Researcher: The target is tyrosine recombinase XerD from Hyphomicrobiales, possibly a single domain of it.
Target sequence: MLAGIDRKTPAGSRDHAKFSLMFNTGARVQEVIDLRVRDVRLEPPHQVRFTGKGDKIRLCPIWPRTAQLLKELIQKQTNAKIR
Starting binder, 94 residues: SPAEEENSPGGRMLRGFERNVAGFFSPSLEREMLSLLRSAVRKELGERVSLSGLRRRLEALARRAESLSPDKRFYFRIFKEQFENFLEDIEANQ

Structure prediction before any mutation:
């Protein structure tokens, strides 16, 4: 049986999206962890807003497939009534 | 231009690899992953690099990654997916 991370679980889906963002954008892990739904543009042009050192704002484009991962993650949270 | 290289898809992928992946895989595997990524960046910048060659090198690394622990296999697959997205972006912009 598989012992590793399962993409179907909420934690596995979150890790998949998180690492996809880090590769796609070059962001530091803390910047990704601190992302909020309002920082993500899920309609074209797909992009993410990061706040870096010294409160510097940057907008980073993401590929459509990365945006889809985020959309699915956000929908799961909304449909499950986030605590 | 230098500013565009910093903000290019390839520049961002190199930065993401260096910031978040270094030390996670064996040194030899990481060297090959980074070499492959740098070759794709050279293609993005207009150098003569074969896209089919890059794909073949990626698949060879994927076969090698089959022996990794489950957690490392999962993260390698994410690298592979994102590298494939990068190659599609390069191809679409030629």
């Amino acid at each position: 049986m598989l012992a590793g991370i399962d993409r179907k679980t909420p934690a596995g889906s979150r890790d998949h999206a998180k690492f996809s963002l880090m590769f796609n954008t070059g962001a530091r892990v803390q910047e990704v962890i601190d992302l909020r739904v309002r920082d993500v543009r899920l309609e074209p042009p797909h992009q993410v807003r990061f706040t870096g050192k010294g409160d510097k704002i940057r907008l980073c484009p993401i590929w459509p497939r990365t945006a889809q991962l985020l959309k699915e993650l956000i929908q799961k949270q909304t449909n499950a009534k986030i605590r | 231009s230098p500013a565009e290289e910093e903000n290019s898809p390839g520049g961002r992928m190199l930065r993401g690899f260096e910031r978040n992946v270094a030390g996670f895989f064996s040194p030899s595997l990481e060297r090959e992953m980074l070499s492959l990524l740098r070759s794709a960046v050279r293609k993005e910048l207009g150098e003569r690099v074969s896209l089919s060659g890059l794909r073949r090198r990626l698949e060879a690394l994927a076969r090698r990654a089959e022996s990794l622990s489950p957690d490392k296999r999962f993260y390698f697959r994410i690298f592979k997916e994102q590298f494939e997205n990068f190659l599609e972006d390069i191809e679409a912009n030629q």
Every structure and every binding outcome discussed here is computed, not measured. The first mutant carries E81->K, in helix 5 of the binder. How does it fare?

Modeller: It takes a large predicted loss, so the starting design remains the best design so far. Before the swap, binder E81 hydrogen-bonds to target H16. With K81 the model can't settle on a reliable complex, so there are no new contacts to read. A likely reason is charge: target R7 and R65 lie near this part of helix 5, and a positive side chain would be repelled by them.

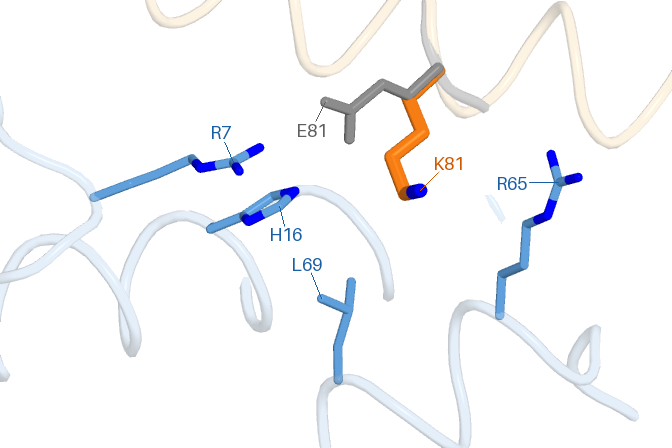
Close-up of E81->K laid onto the earlier design's pose, with the old side chain gray, the new one orange, and target residues R7, H16, R65 and L69 blue. Only one of the repeated predictions is pictured each time, with dashes for its possible hydrogen bonds; only those that persist from model to model count as bonds in the text.

Researcher: What about E81->Q, which is close to the original in size but has no charge?

Modeller: That mutant is a poorer predicted binder, though the drop is smaller than with K. Q81 keeps the hydrogen bond to target H16, so losing that contact can't be the explanation. What goes is the negative charge, which probably suits the arginines nearby. E81 stays.

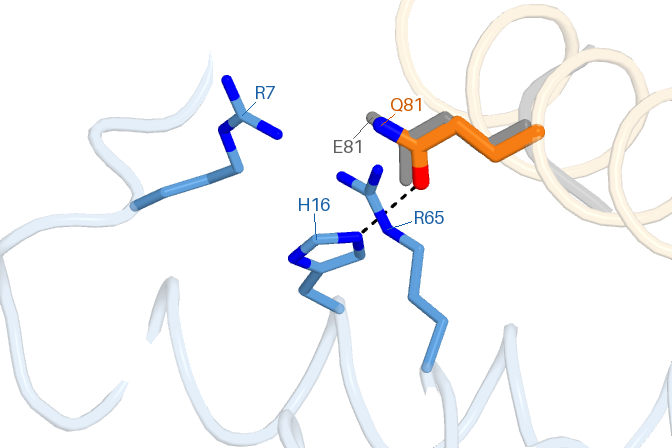
Close-up of E81->Q beside target residues R7, H16 and R65.

Researcher: Next is M13->R, in helix 2. What does M13 do, and what happens with arginine there?

Modeller: The swap is predicted to be very damaging. In the best design so far, binder M13 rests against target W63, a contact between a greasy side chain and an aromatic one. With R13 the predicted complex is too uncertain to interpret. My inference is that a charged side chain is a poor replacement in a mostly nonpolar contact. M13 is kept.

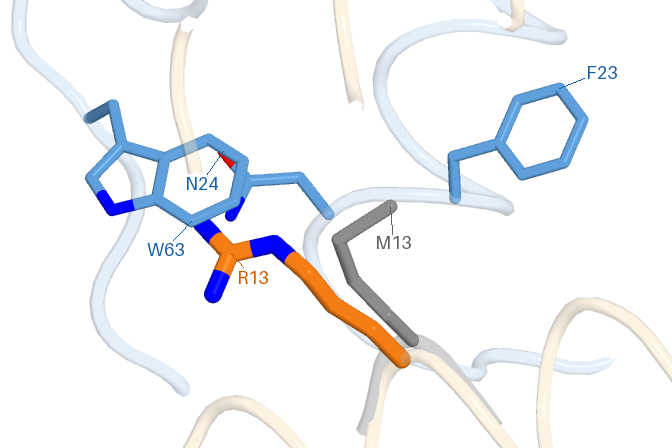
Close-up of M13->R laid onto the earlier design's pose, near target residues F23, N24 and W63.

Researcher: Back at position 81, how does E81->R do?

Modeller: Computed binding goes down sharply, much as it does with lysine. E81's hydrogen bond to target H16 is again the starting point, and again the mutant yields no dependable pose. The same inference holds: positive charge is unwelcome near target R7 and R65. The design is unchanged.

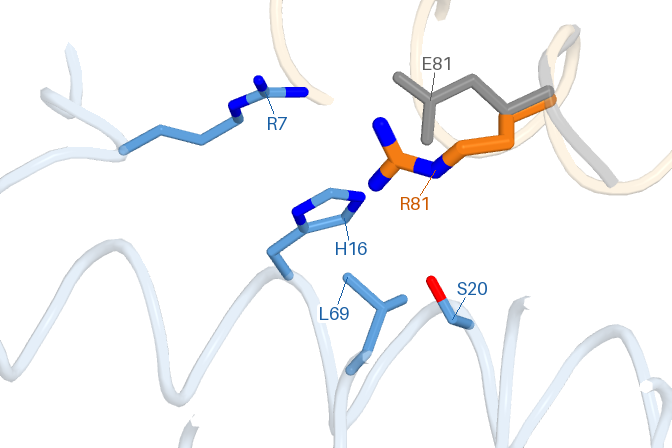
Close-up of E81->R laid onto the earlier design's pose, near target residues R7, H16, S20 and L69.

Researcher: F79->V trims an aromatic side chain in helix 5. Does the interface notice?

Modeller: Hardly: the swap is predicted to be tolerated, with binding about level. Both F79 and V79 sit against target F23. Around them, binder M13 picks up contact with F23 while binder I78 loses it, and binder N20 gains a hydrogen bond to the backbone of target M22. These shifts may offset one another. With no gain, F79 remains.

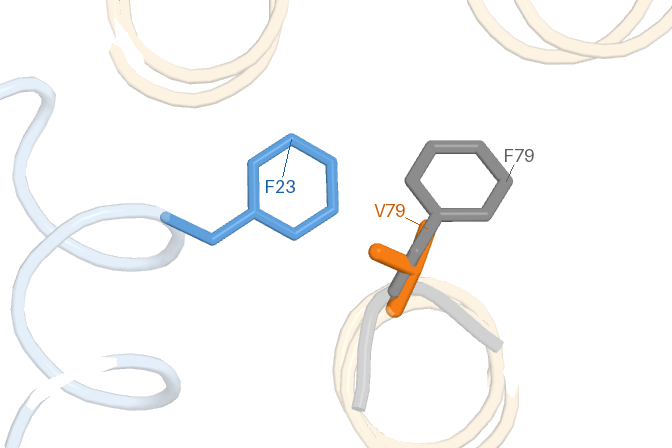
Close-up of F79->V against target residue F23.

Researcher: Now Q82->W, also in helix 5. What is Q82 touching, and can tryptophan take its place?

Modeller: It is predicted to be harmful, and by a wide margin. Binder Q82 lies against target S20, F23 and W63 and hydrogen-bonds to target T66. With W82 the model finds no trustworthy arrangement. Tryptophan is much bulkier, so it may simply not fit in the space glutamine occupies. Q82 stays for now.

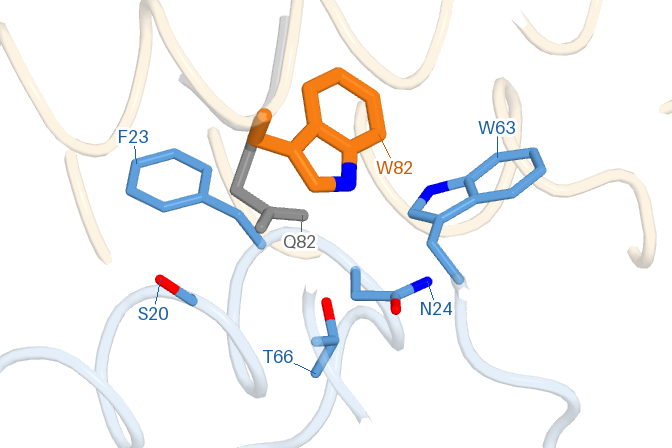
Close-up of Q82->W near target residues S20, F23, N24, W63 and T66.

Researcher: And Q82->N, which shortens the side chain but keeps it polar?

Modeller: This one is a better predicted binder, and it becomes the best design so far. N82 gives up target W63 and the hydrogen bond to T66, but it stays against S20 and F23 and now hydrogen-bonds to S20. Binder M13 also moves its contact from W63 to F23. A compact polar side chain seems to suit the spot beside S20.

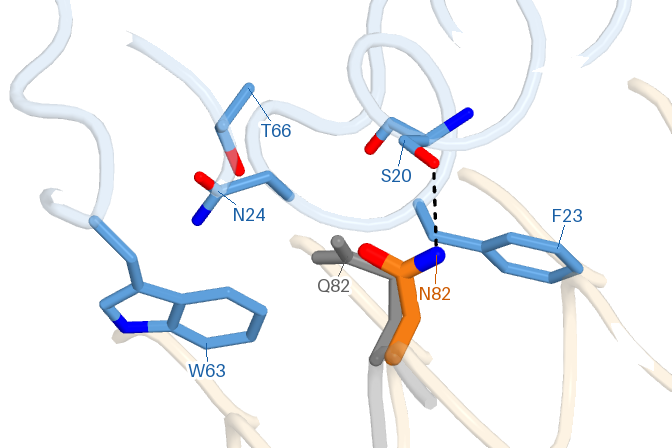
Close-up of Q82->N near target residues S20, F23, N24, W63 and T66.

Researcher: On that new background, F74->I replaces another helix 5 aromatic. What changes?

Modeller: There is a predicted loss. Binder F74 spreads over target I5, R7, G12 and D15, whereas I74 reaches only G4 and I5. Binder I78 gains contact with I5, and binder R77 is no longer crowded against target R7, yet neither change rescues the mutant. The smaller side chain probably covers too little of the target and offers nothing in exchange. F74 is retained.

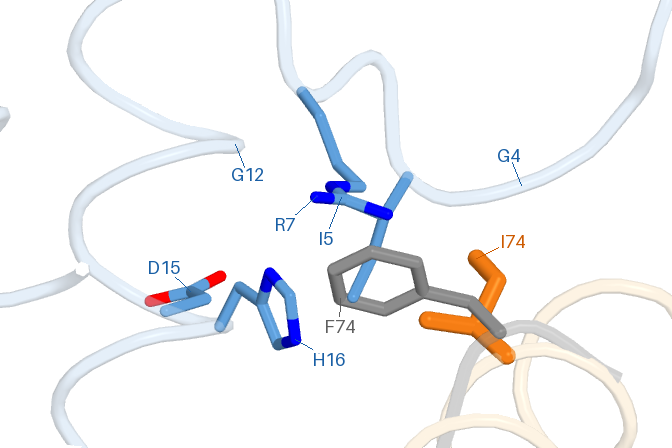
Close-up of F74->I near target residues G4, I5, R7, G12, D15 and H16.

Researcher: D89->A is toward the end of helix 5. Does that aspartate matter?

Modeller: Apparently so, since computed binding goes down. D89 touches target W63, and A89 all but loses that contact, most simply because alanine is smaller. Nearby, binder E81 trades its salt bridge with target R7 for one with R65, and binder Y75 gains contact with target D15. The best design so far keeps D89.

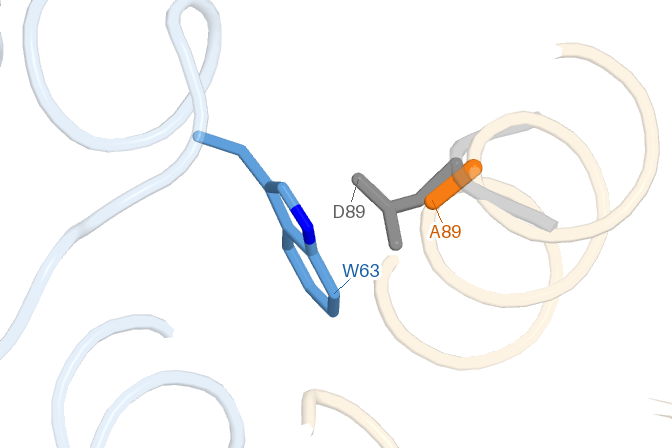
Close-up of D89->A beside target residue W63.

Researcher: In helix 2, how does F17->L compare?

Modeller: It is a poorer predicted binder. F17 and L17 both lie against target F23, so the direct contact survives in kind, although leucine can't stack ring to ring. Elsewhere, binder F74 loses target I5 and binder E81 loses its salt bridge with target R7, while N82 gains W63. Which of these costs the most can't be told from the contacts. F17 stays.

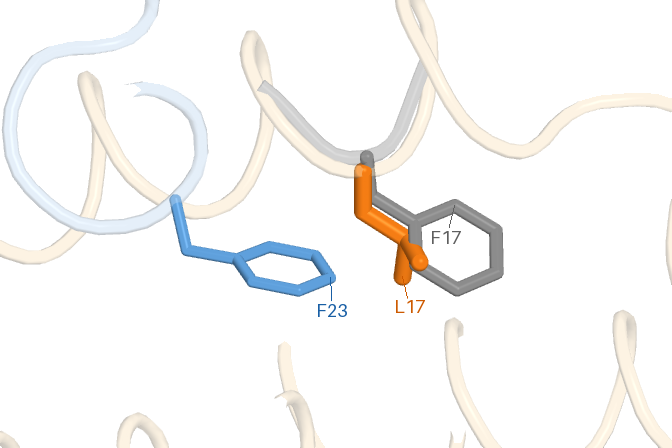
Close-up of F17->L against target residue F23.

Researcher: R77->E reverses a charge in helix 5. What does R77 face?

Modeller: It faces target R7, another positive charge, and replacing it is predicted to be advantageous. E77 makes little direct contact with R7, so the benefit plausibly comes from removing the repulsion rather than from a new bond. Binder M13 also gains a backbone-to-backbone hydrogen bond with target F23, and binder Y75 now meets D15. This mutant, with N82 and E77, is the new best design so far.

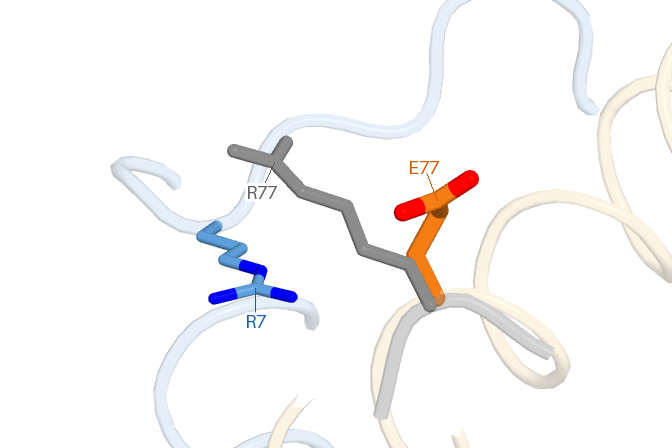
Close-up of R77->E near target residue R7.

Researcher: R19 in helix 2 is another arginine near target arginines. Does R19->Y help?

Modeller: Predicted binding is essentially unchanged. R19 hydrogen-bonds to the backbone of target G26 and lies along R28, but it also sits close to the like charges of R28 and R58. Y19 keeps the contact with R28, and loses both the hydrogen bond and the repulsion, which may cancel out. Binder P9 loses target W63, while binder R12 gains N24. R19 is kept.

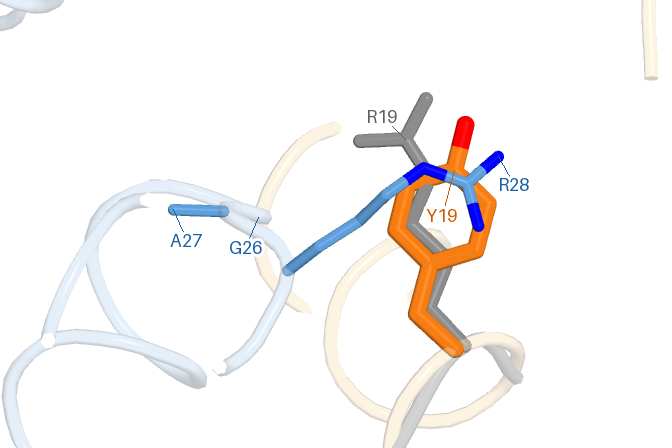
Close-up of R19->Y near target residues G26, A27 and R28.

Researcher: What about E6->D, in helix 1?

Modeller: The swap is predicted to be harmless, with no real change. Neither E6 nor D6 holds a lasting contact with the target, and the negative charge is preserved, so a flat result is unsurprising. Binder R15 does gain hydrogen bonds to the backbones of target T25 and G26, but with no visible benefit. E6 stays.

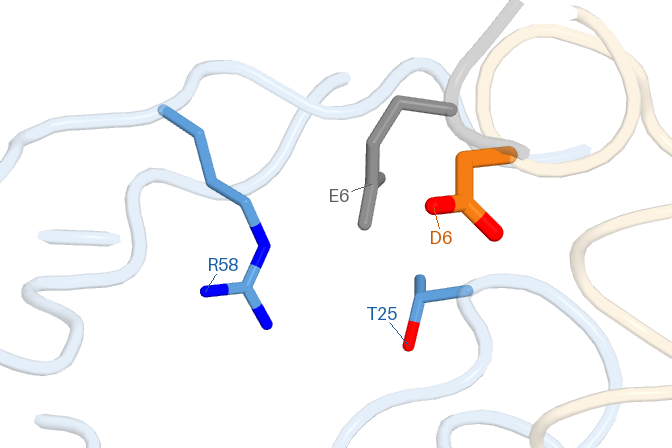
Close-up of E6->D, with target residues T25 and R58 drawn.

Researcher: Valine at 79 made little difference earlier. How does F79->L do on the current background?

Modeller: Worse: this is a predicted loss. L79 still rests against target F23, as F79 does. Binder M13 loses its backbone hydrogen bond with F23 and turns to W63, P9 leaves W63, and Y75 loses a hydrogen bond to target D15. Those losses may contribute, but the contacts at position 79 don't explain why leucine fares worse than valine, and the two were tried on different backgrounds. F79 remains.

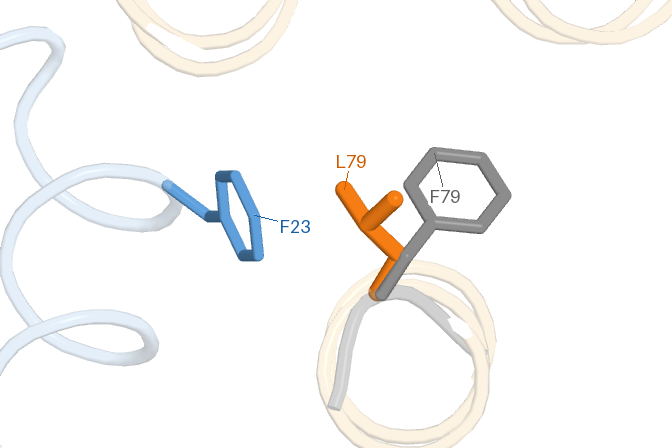
Close-up of F79->L against target residue F23.

Researcher: Y75->L would remove that tyrosine altogether. What is gained or given up?

Modeller: The mutant shows a predicted gain and becomes the best design so far. Y75 hydrogen-bonds to target D15 and touches D15 and F19. L75 drops D15 entirely and sits against F19 and F23 instead. A purely greasy side chain probably matches those two phenylalanines well enough to outweigh the lost hydrogen bond.

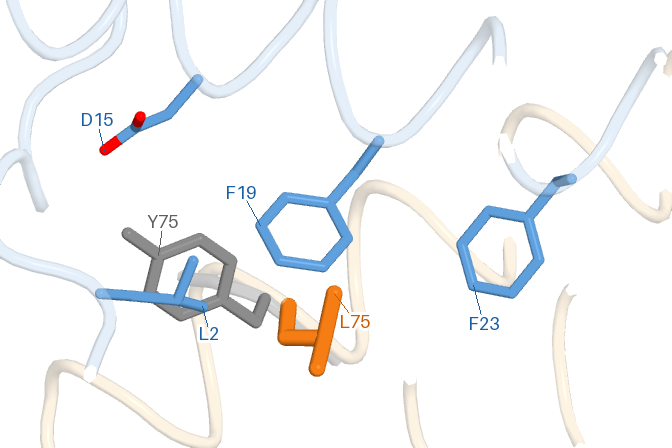
Close-up of Y75->L near target residues L2, D15, F19 and F23.

Researcher: Returning to position 19, does R19->H do anything different from tyrosine?

Modeller: Not in outcome: it too is predicted to be tolerated, with no clear change. H19 keeps the hydrogen bond to the backbone of target G26, still lies against R28, and adds a hydrogen bond to R28. Even so, the added bond brings no computed improvement, and the contacts don't say why. R19 stays.

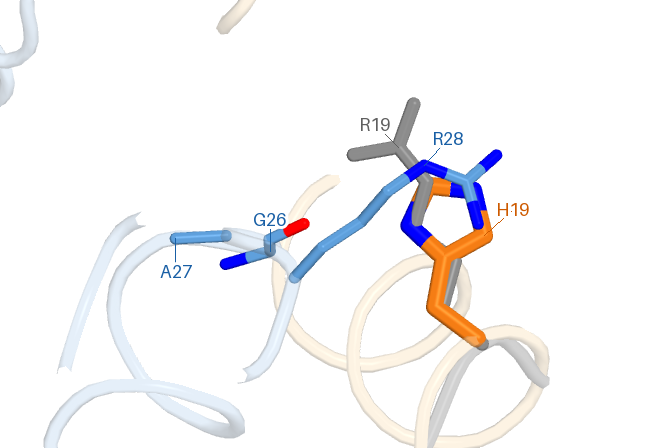
Close-up of R19->H near target residues G26, A27 and R28.

Researcher: And F74->N, which puts a small polar side chain where isoleucine was tried?

Modeller: Computed binding holds about steady. N74 loses target R7, G12 and D15, but keeps I5 and gains a hydrogen bond to its backbone. That bond may make up for the lost coverage, something isoleucine couldn't do. Binder E81 also gains a salt bridge with R65, while L75 loses F23. F74 is kept.

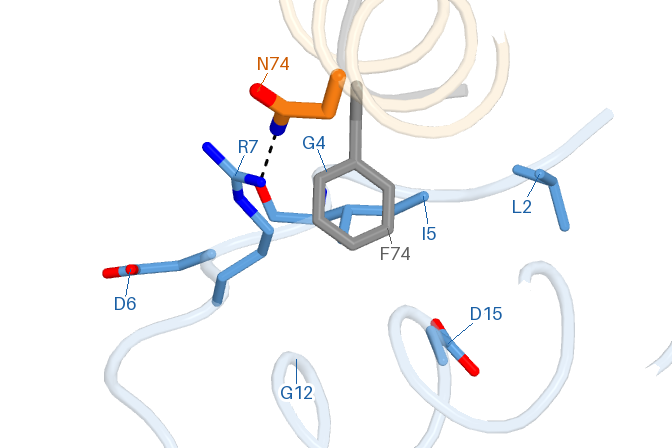
Close-up of F74->N near target residues L2, G4, I5, D6, R7, G12 and D15.

Researcher: So which design finishes as the best, and what does it look like?

Modeller: It is the one carrying Q82->N + R77->E + Y75->L, and its predicted advantage over the start is large.
Final binder: SPAEEENSPGGRMLRGFERNVAGFFSPSLEREMLSLLRSAVRKELGERVSLSGLRRRLEALARRAESLSPDKRFLFEIFKENFENFLEDIEANQ

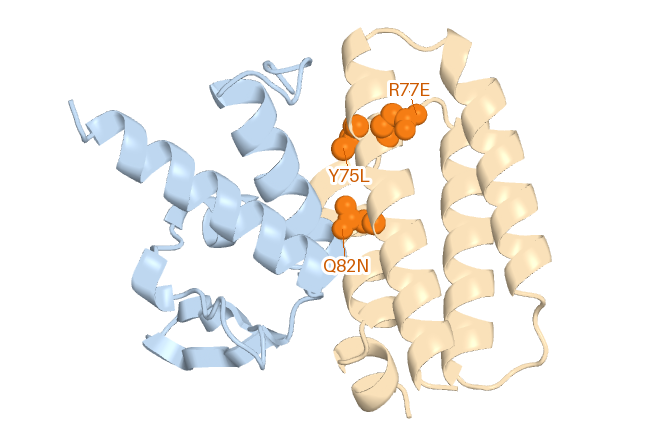
The whole final complex, with the target pale blue, the binder pale orange, and the side chains that differ from the start shown as orange spheres.

Researcher: What does this target want from a binder?

Modeller: The predictions favor two binder helices around an aromatic, greasy patch edged with positive charge. Target F19, F23 and W63 form its heart. Binder F17, L75, I78 and F79 cover the phenylalanines, and P9, F86 and D89 meet W63. Leucine suits position 75, but not 17 or 79; valine at 79 is tolerated. M13 should stay uncharged, judging by arginine there.

Near target R7 and R65, negative charge is favored: keep E81, avoid K or R there, and don't expect neutral Q to match it. E88, untested, pairs with R65. At 77, glutamate is favored over arginine, which faces R7. Position 82 wants a small polar side chain beside S20, not tryptophan. Position 74 accepts phenylalanine, or asparagine with its backbone hydrogen bond, but isoleucine is disfavored. Position 19 is forgiving, since arginine, tyrosine and histidine come out alike.